# Fitting a nanobody to a SWIM-type domain protein

An exposed strand offers backbone hydrogen bonds, but a binder must also suit the side chains around it. At this site on a SWIM-type domain-containing protein from Sulfolobaceae, greasy residues lie among acidic and basic ones. The problem is to cover the hydrocarbon without leaving a charge buried and unpaired.

The target sequence: MSSNQTNRLLLKARRVVKEGRFVSLTLNDALFRIFIYIGRNNDYILNLNFCSCSFYIFNVVLRGKYDFCYHVLGLKYALEKDQITKIELYADDFKEILTEIYAYGKSLKLRRILNKVES

The starting binder, a 123-residue nanobody: EVQLVESGGGLVQPGRSLTLSCAASGFSFSENIAGWYRQAPGKQRELVAAISSGGTIYADSVKGRFTISRDNAKNSIYLQMNSLRPEDTALYYCAKLATVTRNGRLKLVVLYWGQGTQVTVSS

Structure prediction before any mutation:
């Protein structure tokens, strides 16, 4: 991955962190949590080593042209700056959000929760 | 399917007491945050009280007069309303809640509402 590619990803990563697109879902105050990137049309499940987005699958895993997607870089930056929206949920609501992402590519339930926080 | 059913509303004189009940199905109050909101005519819904495993919180306007409680065996929450005033007149809603923290600030967000039960306090 070239220095020009890295710089472009870093600039985009910093922009999406400022847009407040990183969420953590925590189950029952347990140590178990997942991170979600809120895209315009899709939600992506991710951590510091993986993203479910097509850029990561094709360009990092299959082709090996990139070391990360901008979502993974953004998550790292968001964690360092404490710019993550933390939602504590119980099992039924946690499962519903994951099911919606799996079935439809995004969770309307999650977006409704986030919209109420911004108001 | 989540359902919240309020009951116990009515017409009461100022200074009297009333107990609201909310029965839940599709989730357990013992495993969740729940609360009571109210909406007076022409006003926005406001939090009255909330309960979780970590304790209770109350709006300033009802502290010392209202008590929220939970009966896990009946999967129900209650709002004991004492020393009622005309300004307590409102439609009272049971709610299932979540907590959201952003930029170090904690907020309560309503996941599900009940249909509401009317409380009217008048002479």
């Amino acid at each position: 991955m070239s220095s020009n590619q890295t710089n472009r990803l870093l600039l985009k990563a910093r922009r999406v962190v400022k847009e407040g697109r990183f969420v953590s879902l925590t189950l029952n105050d347990a140590l178990f949590r997942i991170f979600i990137y809120i895209g315009r049309n899709n939600d992506y499940i991710l951590n510091l080593n993986f993203c479910s987005c097509s850029f990561y699958i094709f360009n990092v895993v299959l082709r090996g042209k990139y070391d990360f997607c901008y979502h993974v870089l953004g998550l790292k930056y968001a964690l360092e700056k404490d710019q993550i929206t933390k939602i504590e949920l119980y099992a039924d609501d946690f499962k519903e959000i994951l099911t919606e992402i799996y079935a439809y590519g995004k969770s309307l339930k999650l977006r409704r929760i986030l919209n109420k926080v911004e108001s | 399917e989540v359902q919240l059913v309020e009951s116990g509303g009515g017409l009461v004189q100022p200074g009297r007491s009333l107990t609201l009940s909310c029965a839940a199905s599709g989730f357990s109050f013992s495993e969740n945050i729940a609360g009571w909101y109210r909406q007076a005519p022409g006003k926005q819904r406001e939090l009255v009280a909330a309960i979780s495993s970590g304790g209770t919180i109350y709006a300033d306007s009802v502290k010392g007069r209202f008590t929220i409680s939970r009966d896990n065996a009946k999967n129900s929450i209650y709002l004991q309303m004492n020393s009622l005033r005309p300004e307590d007149t409102a439609l009272y809603y049971c709610a299932k809640l979540a907590t959201v923290t952003r930029n170090g600030r904690l907020k309560l967000v309503v996941l599900y509402w009940g249909q509401g039960t009317q409380v009217t306090v008048s002479s």

All structures and binding effects here are inferred by computation, not observed in experiments. Numbering is sequential along each chain and follows no antibody scheme.

In the starting model, most contacts come from the binder's third binding loop, CDR3. Its Thr99 and Thr101 pair backbone to backbone with target Glu88 and Lys86. Binder Val100, Val109 and Leu111 rest against a patch that includes target Ile87, Ile113 and Val117, while binder Lys96 forms a salt bridge with target Asp93.

Each mutant is made from, and compared with, the reference: the best design so far.

## 1. E31L

Is predicted binding stronger or weaker with E31L? Neither; it is about equal.

In CDR1, binder Glu31 only grazes target Tyr90, whereas leucine packs against it. An aromatic ring is a reasonable partner for a greasy side chain, but the added contact brings no clear gain. The starting design remains the reference.

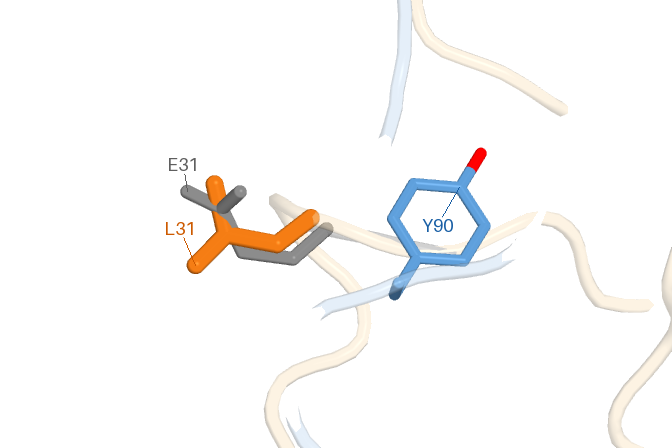
E31L beside target Tyr90, with the old side chain in gray, the new one in orange and the target in blue. Only one of the repeated predictions is pictured each time, with dashes for its possible hydrogen bonds; the text follows the consensus of the predictions, so the two can differ.

## 2. V100I

How does V100I change affinity for the target? It is predicted to lower it.

Binder Val100, in CDR3, sits against target Ile87 and Val117. Isoleucine adds just one carbon, yet the mutant cannot be placed on the target with confidence. The fit may already be snug, and valine stays.

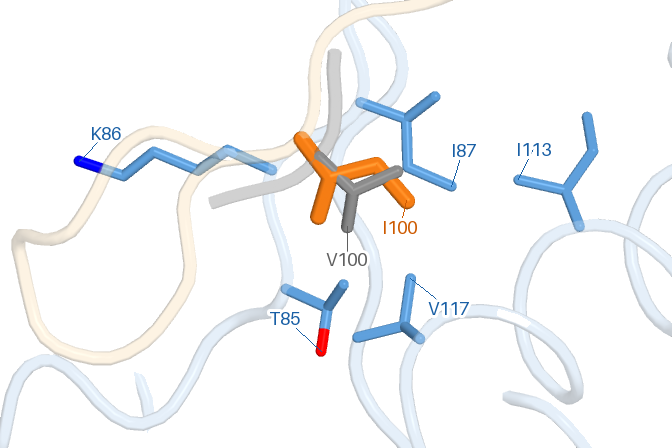
V100I with target Thr85, Lys86, Ile87, Ile113 and Val117.

## 3. F29V and T56I

Do F29V and T56I together make this a weaker binder? No, predicted binding is essentially unchanged.

Neither binder position, 29 in CDR1 or 56 in CDR2, keeps up a contact with the target before or after. Elsewhere, binder Val109 loses its packing against target Ile113 at no evident net cost. Neither replacement is kept.

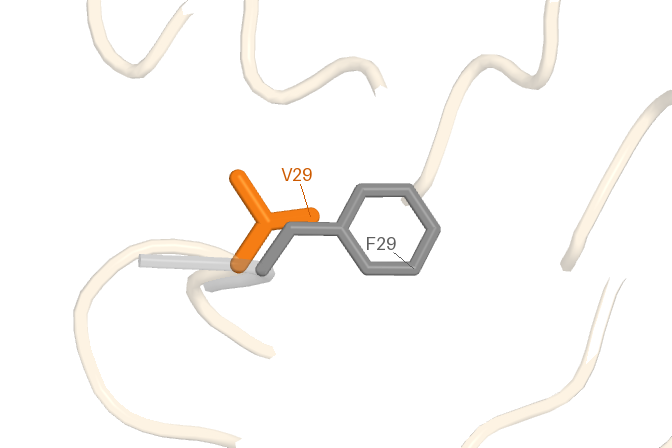
F29V, with no target residue near enough to draw.

## 4. V109F

Stronger or weaker: which describes the V109F mutant's computed binding? Weaker.

Binder Val109, in CDR3, lies against Ile113 and Lys116 on a target helix. With phenylalanine there, no reliable bound arrangement emerges. The ring is hydrophobic too, but it may be too bulky to lie against the helix. The reference is unchanged.

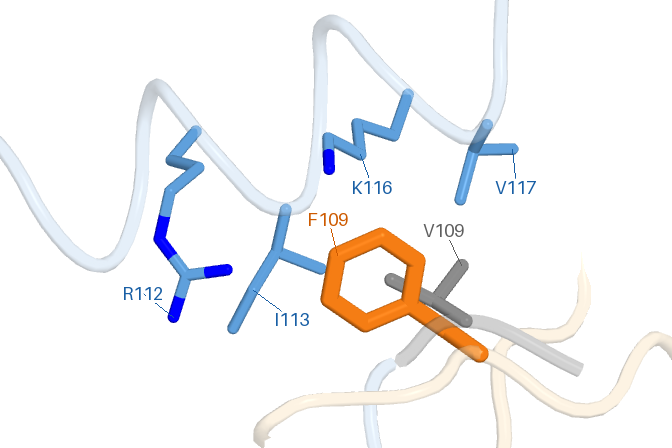
V109F with target Arg112, Ile113, Lys116 and Val117.

## 5. G54R and A98V

What do G54R and A98V do to affinity? Together they are predicted to raise it.

In CDR2, binder Gly54 has no lasting target contact. Arginine reaches out to hydrogen-bond with target Asn28 and form salt bridges with Asp29 and Glu88. In CDR3, binder Ala98 only brushes target Glu88 and Leu89, while valine packs against Leu89 and Ile113. Binder Lys107 also gains a hydrogen bond to the backbone of target Ser119.

One replacement matches charge and the other adds hydrophobic contact, but this mutant cannot divide the credit. Both enter the new reference.

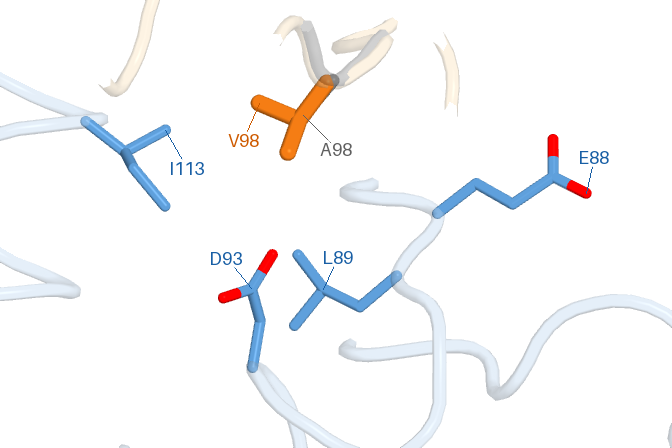
A98V with target Glu88, Leu89, Asp93 and Ile113.

## 6. K107Q

Does K107Q weaken binding? No, the prediction is a stronger binder.

Binder Lys107, in CDR3, hydrogen-bonds to the backbone of target Lys116, Val117 and Ser119. Glutamine instead bonds to the backbone of target Glu118 and packs against that residue. Nearby, binder Arg102 trades its salt bridge with Glu118 for a hydrogen bond to the backbone of target Val117, and binder Arg105 gains one to the backbone of Ser119.

A neutral amide may let the loop settle better around the target's tail, even at the price of a salt bridge. K107Q joins the reference.

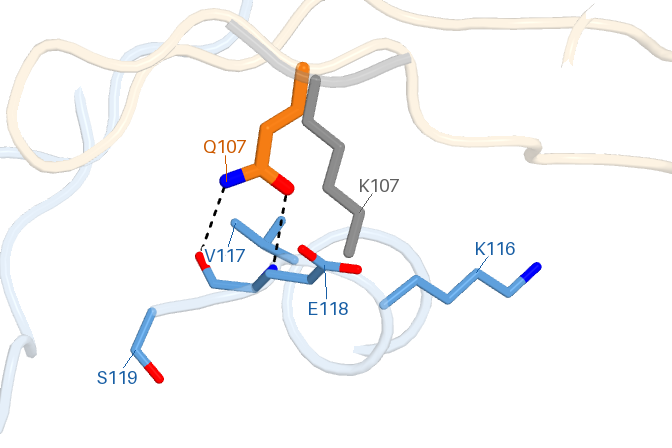
K107Q with target Lys116, Val117, Glu118 and Ser119.

## 7. E31K

Should we expect stronger or weaker binding from E31K? Neither; the prediction is about level.

Like glutamate, lysine at binder position 31 only skims target Tyr90. With acidic, greasy and basic side chains all faring alike, this position seems to matter little. Glu31 stays.

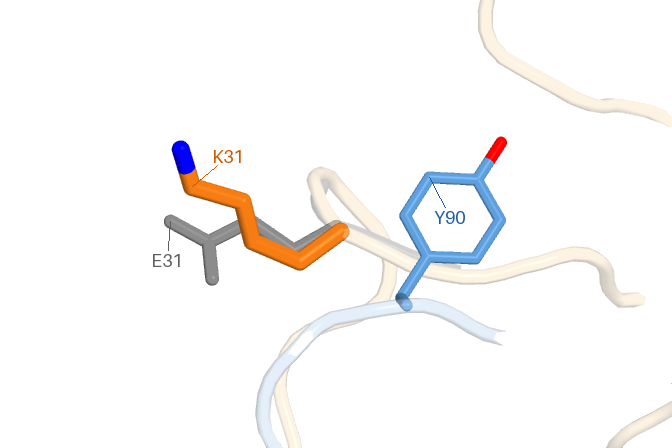
E31K beside target Tyr90.

## 8. V109L and Y112W

How does affinity respond to V109L with Y112W? It falls, by the computed comparison.

Both replacements are in CDR3. Binder Val109 now packs against target Lys116, and leucine extends this to Val117. Binder Tyr112 lightly touches target Lys109 and Arg112, whereas tryptophan finds no stable contact. Binder Val98 also loses its packing against target Ile113.

The larger side chains may shift the loop, though either could be responsible. Both are dropped.

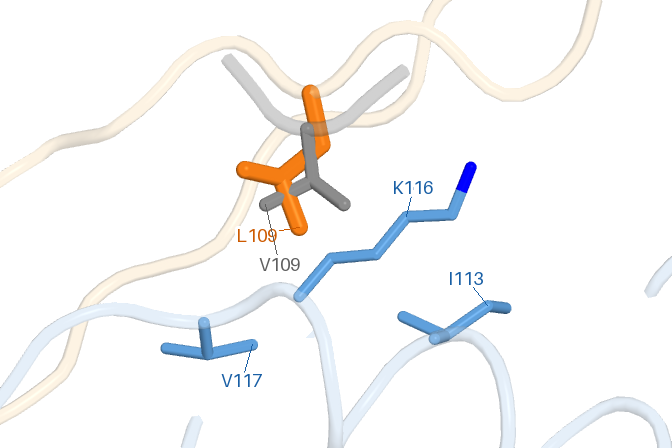
V109L with target Ile113, Lys116 and Val117.

## 9. L111W

Does L111W make the nanobody a weaker binder? Yes, it is predicted to.

Binder Leu111, in CDR3, packs against target Ile113 and makes a backbone hydrogen bond to Arg112. Tryptophan touches far more of the target, packing against Leu89, Asp93, Ile97, Lys109 and Ile113, with hydrogen bonds to Asp93, Glu96 and Lys109. Binder Tyr112 also gains a hydrogen bond to target Glu96.

However, binder Val98 moves from target Ile113 to Ile87, and binder Val109 and Val110 lose their hold on target Lys116. The large ring seems to win its contacts by unseating its neighbors. Leucine stays.

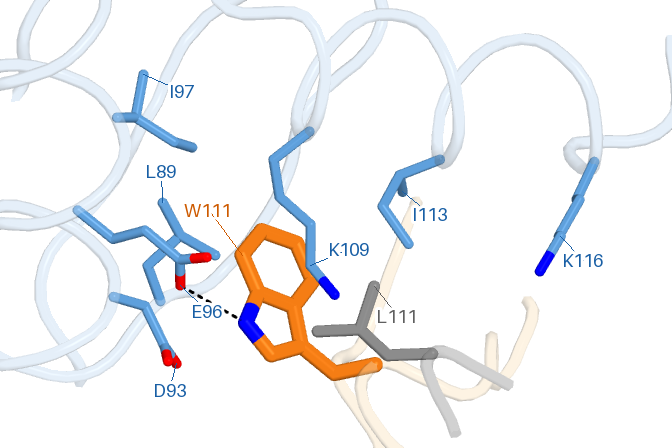
L111W with target Leu89, Asp93, Glu96, Ile97, Lys109, Ile113 and Lys116.

## 10. S52R

Is modelled binding stronger or weaker with S52R? It is about the same.

Binder Ser52, in CDR2, has only a glancing contact with target Tyr90, and arginine finds no steady partner. Binder Arg54 loses its salt bridge with target Glu88, which suggests that this particular pairing is dispensable. The reference stands.

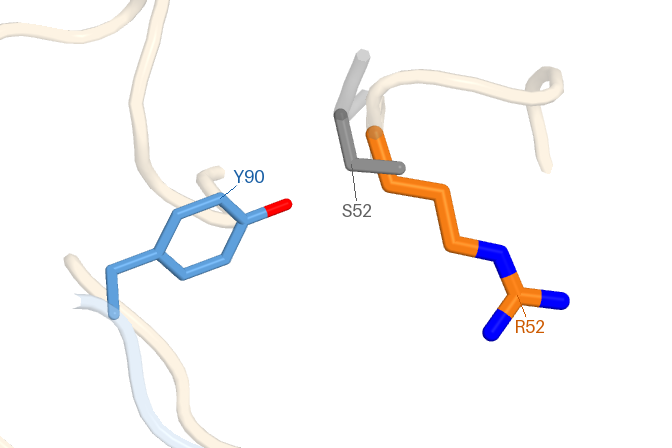
S52R beside target Tyr90.

## 11. R54S

How does R54S change affinity? It is expected to lower it.

Binder Arg54 engages target Asn28, Asp29 and Glu88. Serine, short and neutral, holds none of them, and new packing between binder Leu111 and target Lys109 does not make up the loss. This single replacement shows that the arginine contributes to the prediction in its own right, and it stays.

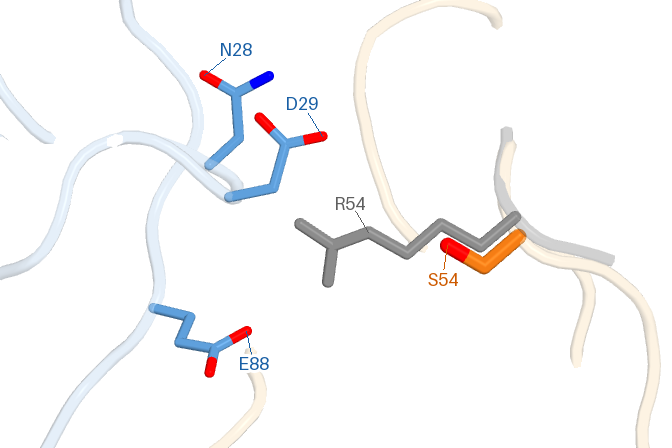
R54S with target Asn28, Asp29 and Glu88.

## 12. R54Q

Does R54Q weaken the binder? Yes, computed binding is weaker.

Glutamine is longer than serine and can form hydrogen bonds, yet it also loses the contacts with target Asn28, Asp29 and Glu88. This acidic patch probably calls for arginine's positive charge, its reach, or both. The reference keeps Arg54.

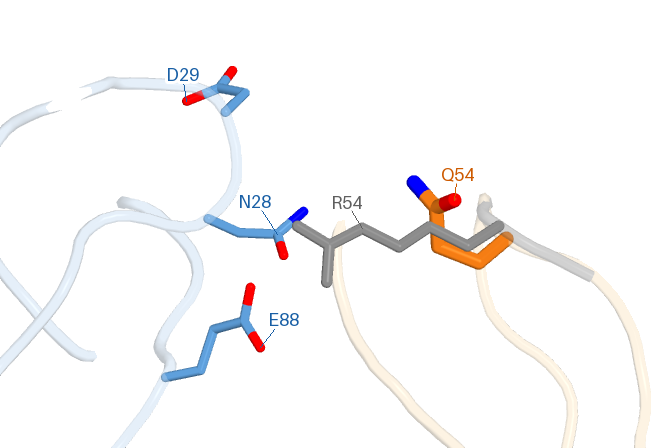
R54Q with target Asn28, Asp29 and Glu88.

## 13. S52W and V100M

Stronger or weaker: what is predicted for S52W with V100M? Far weaker.

Tryptophan at binder position 52 gives up serine's faint contact with target Tyr90. Methionine at binder position 100 keeps target Ile87 but exchanges Val117 for Thr85 and Leu114. Binder Arg102 also leaves Val117, bonding to the backbone of target Leu114, and binder Arg54 loses its bridge to target Glu88.

Disruption around target Val117 is a plausible cause, but the tryptophan may share the blame. Neither replacement is kept.

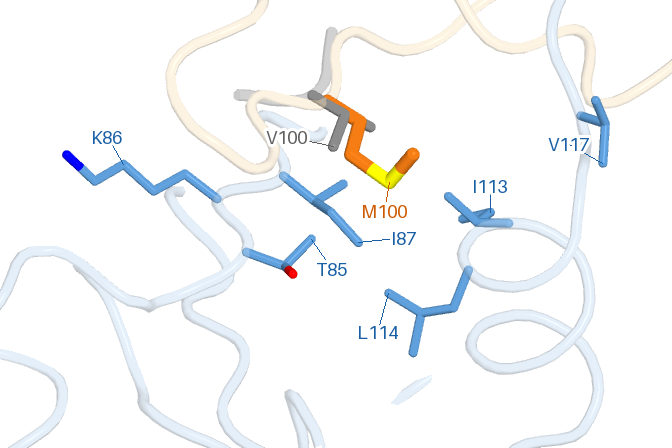
V100M with target Thr85, Lys86, Ile87, Ile113, Leu114 and Val117.

## 14. I33L

What does I33L do to affinity? It raises the predicted affinity.

At binder position 33, in CDR1, isoleucine and leucine both scarcely reach target Tyr90. Over in CDR3, binder Tyr112 gains a hydrogen bond to target Arg112. The effect may be indirect, since the local contacts do not explain it. I33L joins the reference.

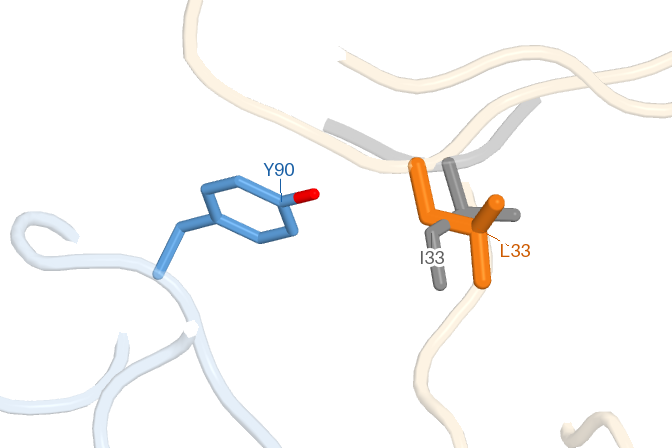
I33L beside target Tyr90.

## 15. S52N

Does S52N make binding weaker? No, it is predicted to stay about the same.

Where binder Ser52 just brushes target Tyr90, asparagine forms a hydrogen bond. Target Asp92 also gains a hydrogen bond from binder Asn32 and a salt bridge with binder Lys96. Polar groups give up water to pair with each other, which may cancel the benefit. Serine stays.

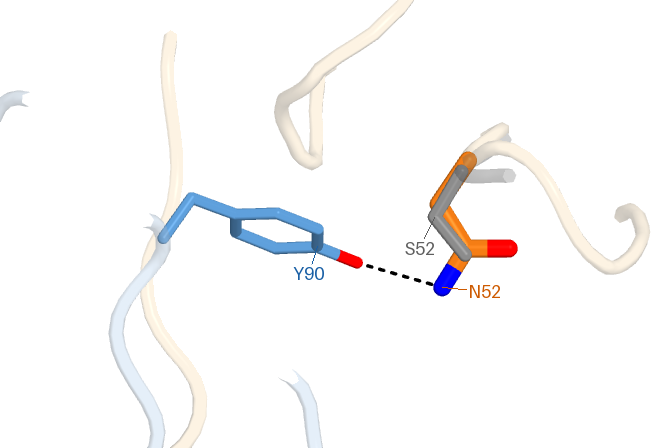
S52N beside target Tyr90.

## 16. R102K

Is the R102K mutant's expected binding stronger or weaker? Neither; it is roughly equal.

Binder Arg102, in CDR3, packs against and hydrogen-bonds to target Thr85 and Val117. Lysine keeps only the Val117 packing. Binder Gln107 gains contact with that valine, while binder Tyr112 loses its hydrogen bond to target Arg112. A long, positive side chain may be enough here, but the reference retains arginine.

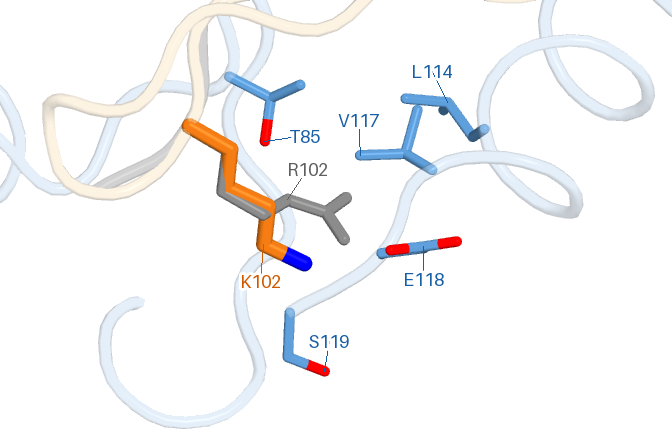
R102K with target Thr85, Leu114, Val117, Glu118 and Ser119.

## 17. V100W

How does V100W change affinity? It is predicted to lower it sharply.

Binder Val100 fits against target Ile87 and Val117, but the tryptophan mutant yields no trustworthy model of the complex. Given that even isoleucine fares worse, a lack of room is the likely reason. Valine stays.

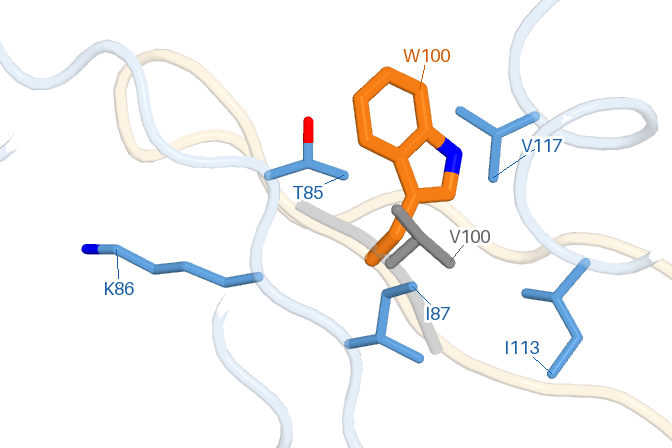
V100W with target Thr85, Lys86, Ile87, Ile113 and Val117.

## 18. L33V

Does L33V make this a weaker binder? No, modelled binding is about unchanged.

Valine at binder position 33, like leucine, hardly meets target Tyr90, although binder Glu31 now packs against that tyrosine and binder Ser53 hydrogen-bonds to it. The contacts leave open why valine matches leucine when isoleucine does not. Leu33 stays.

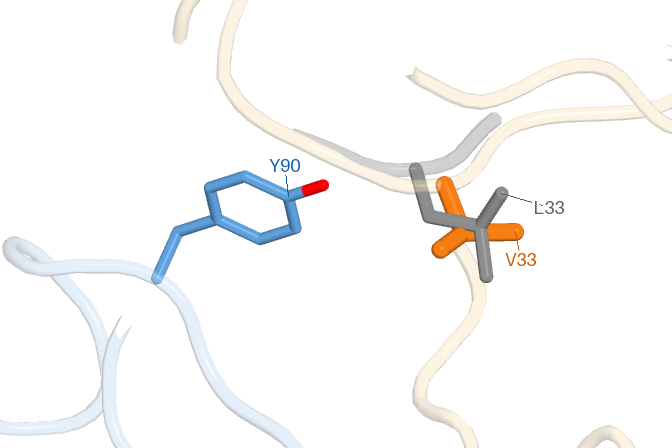
L33V beside target Tyr90.

## What this target wants

The best design carries I33L, G54R, A98V and K107Q. It has a confidently modelled interface and is predicted to bind far better than the start.

Its sequence: EVQLVESGGGLVQPGRSLTLSCAASGFSFSENLAGWYRQAPGKQRELVAAISSRGTIYADSVKGRFTISRDNAKNSIYLQMNSLRPEDTALYYCAKLVTVTRNGRLQLVVLYWGQGTQVTVSS

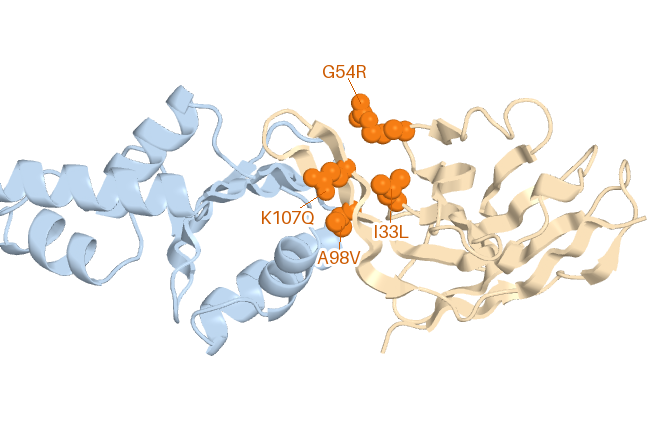
The final complex, with the target in pale blue, the binder in pale orange and side chains that differ from the start as orange spheres.

The predictions favor a CDR3 that pairs its backbone with the target strand through Thr99 and Thr101 and presents compact hydrophobic side chains. Binder Val100 meets target Ile87 and Val117, binder Val109 meets target Lys116, and binder Leu111 meets target Ile113. Binder Val98 fits this pattern, though it is never tested alone.

Around that core, they favor binder Arg54 facing target Asp29, and binder Gln107 beside the target's tail. Binder Lys96 keeps its salt bridge with target Asp93, but its worth is untested. On the binder, arginine or lysine serves at position 102, and leucine or valine at 33, while the single replacements at 31 and 52 make little difference.

They disfavor losing the binder's Arg54 or enlarging its side chains at 100, 109 and 111, even when the larger residue touches more of the target.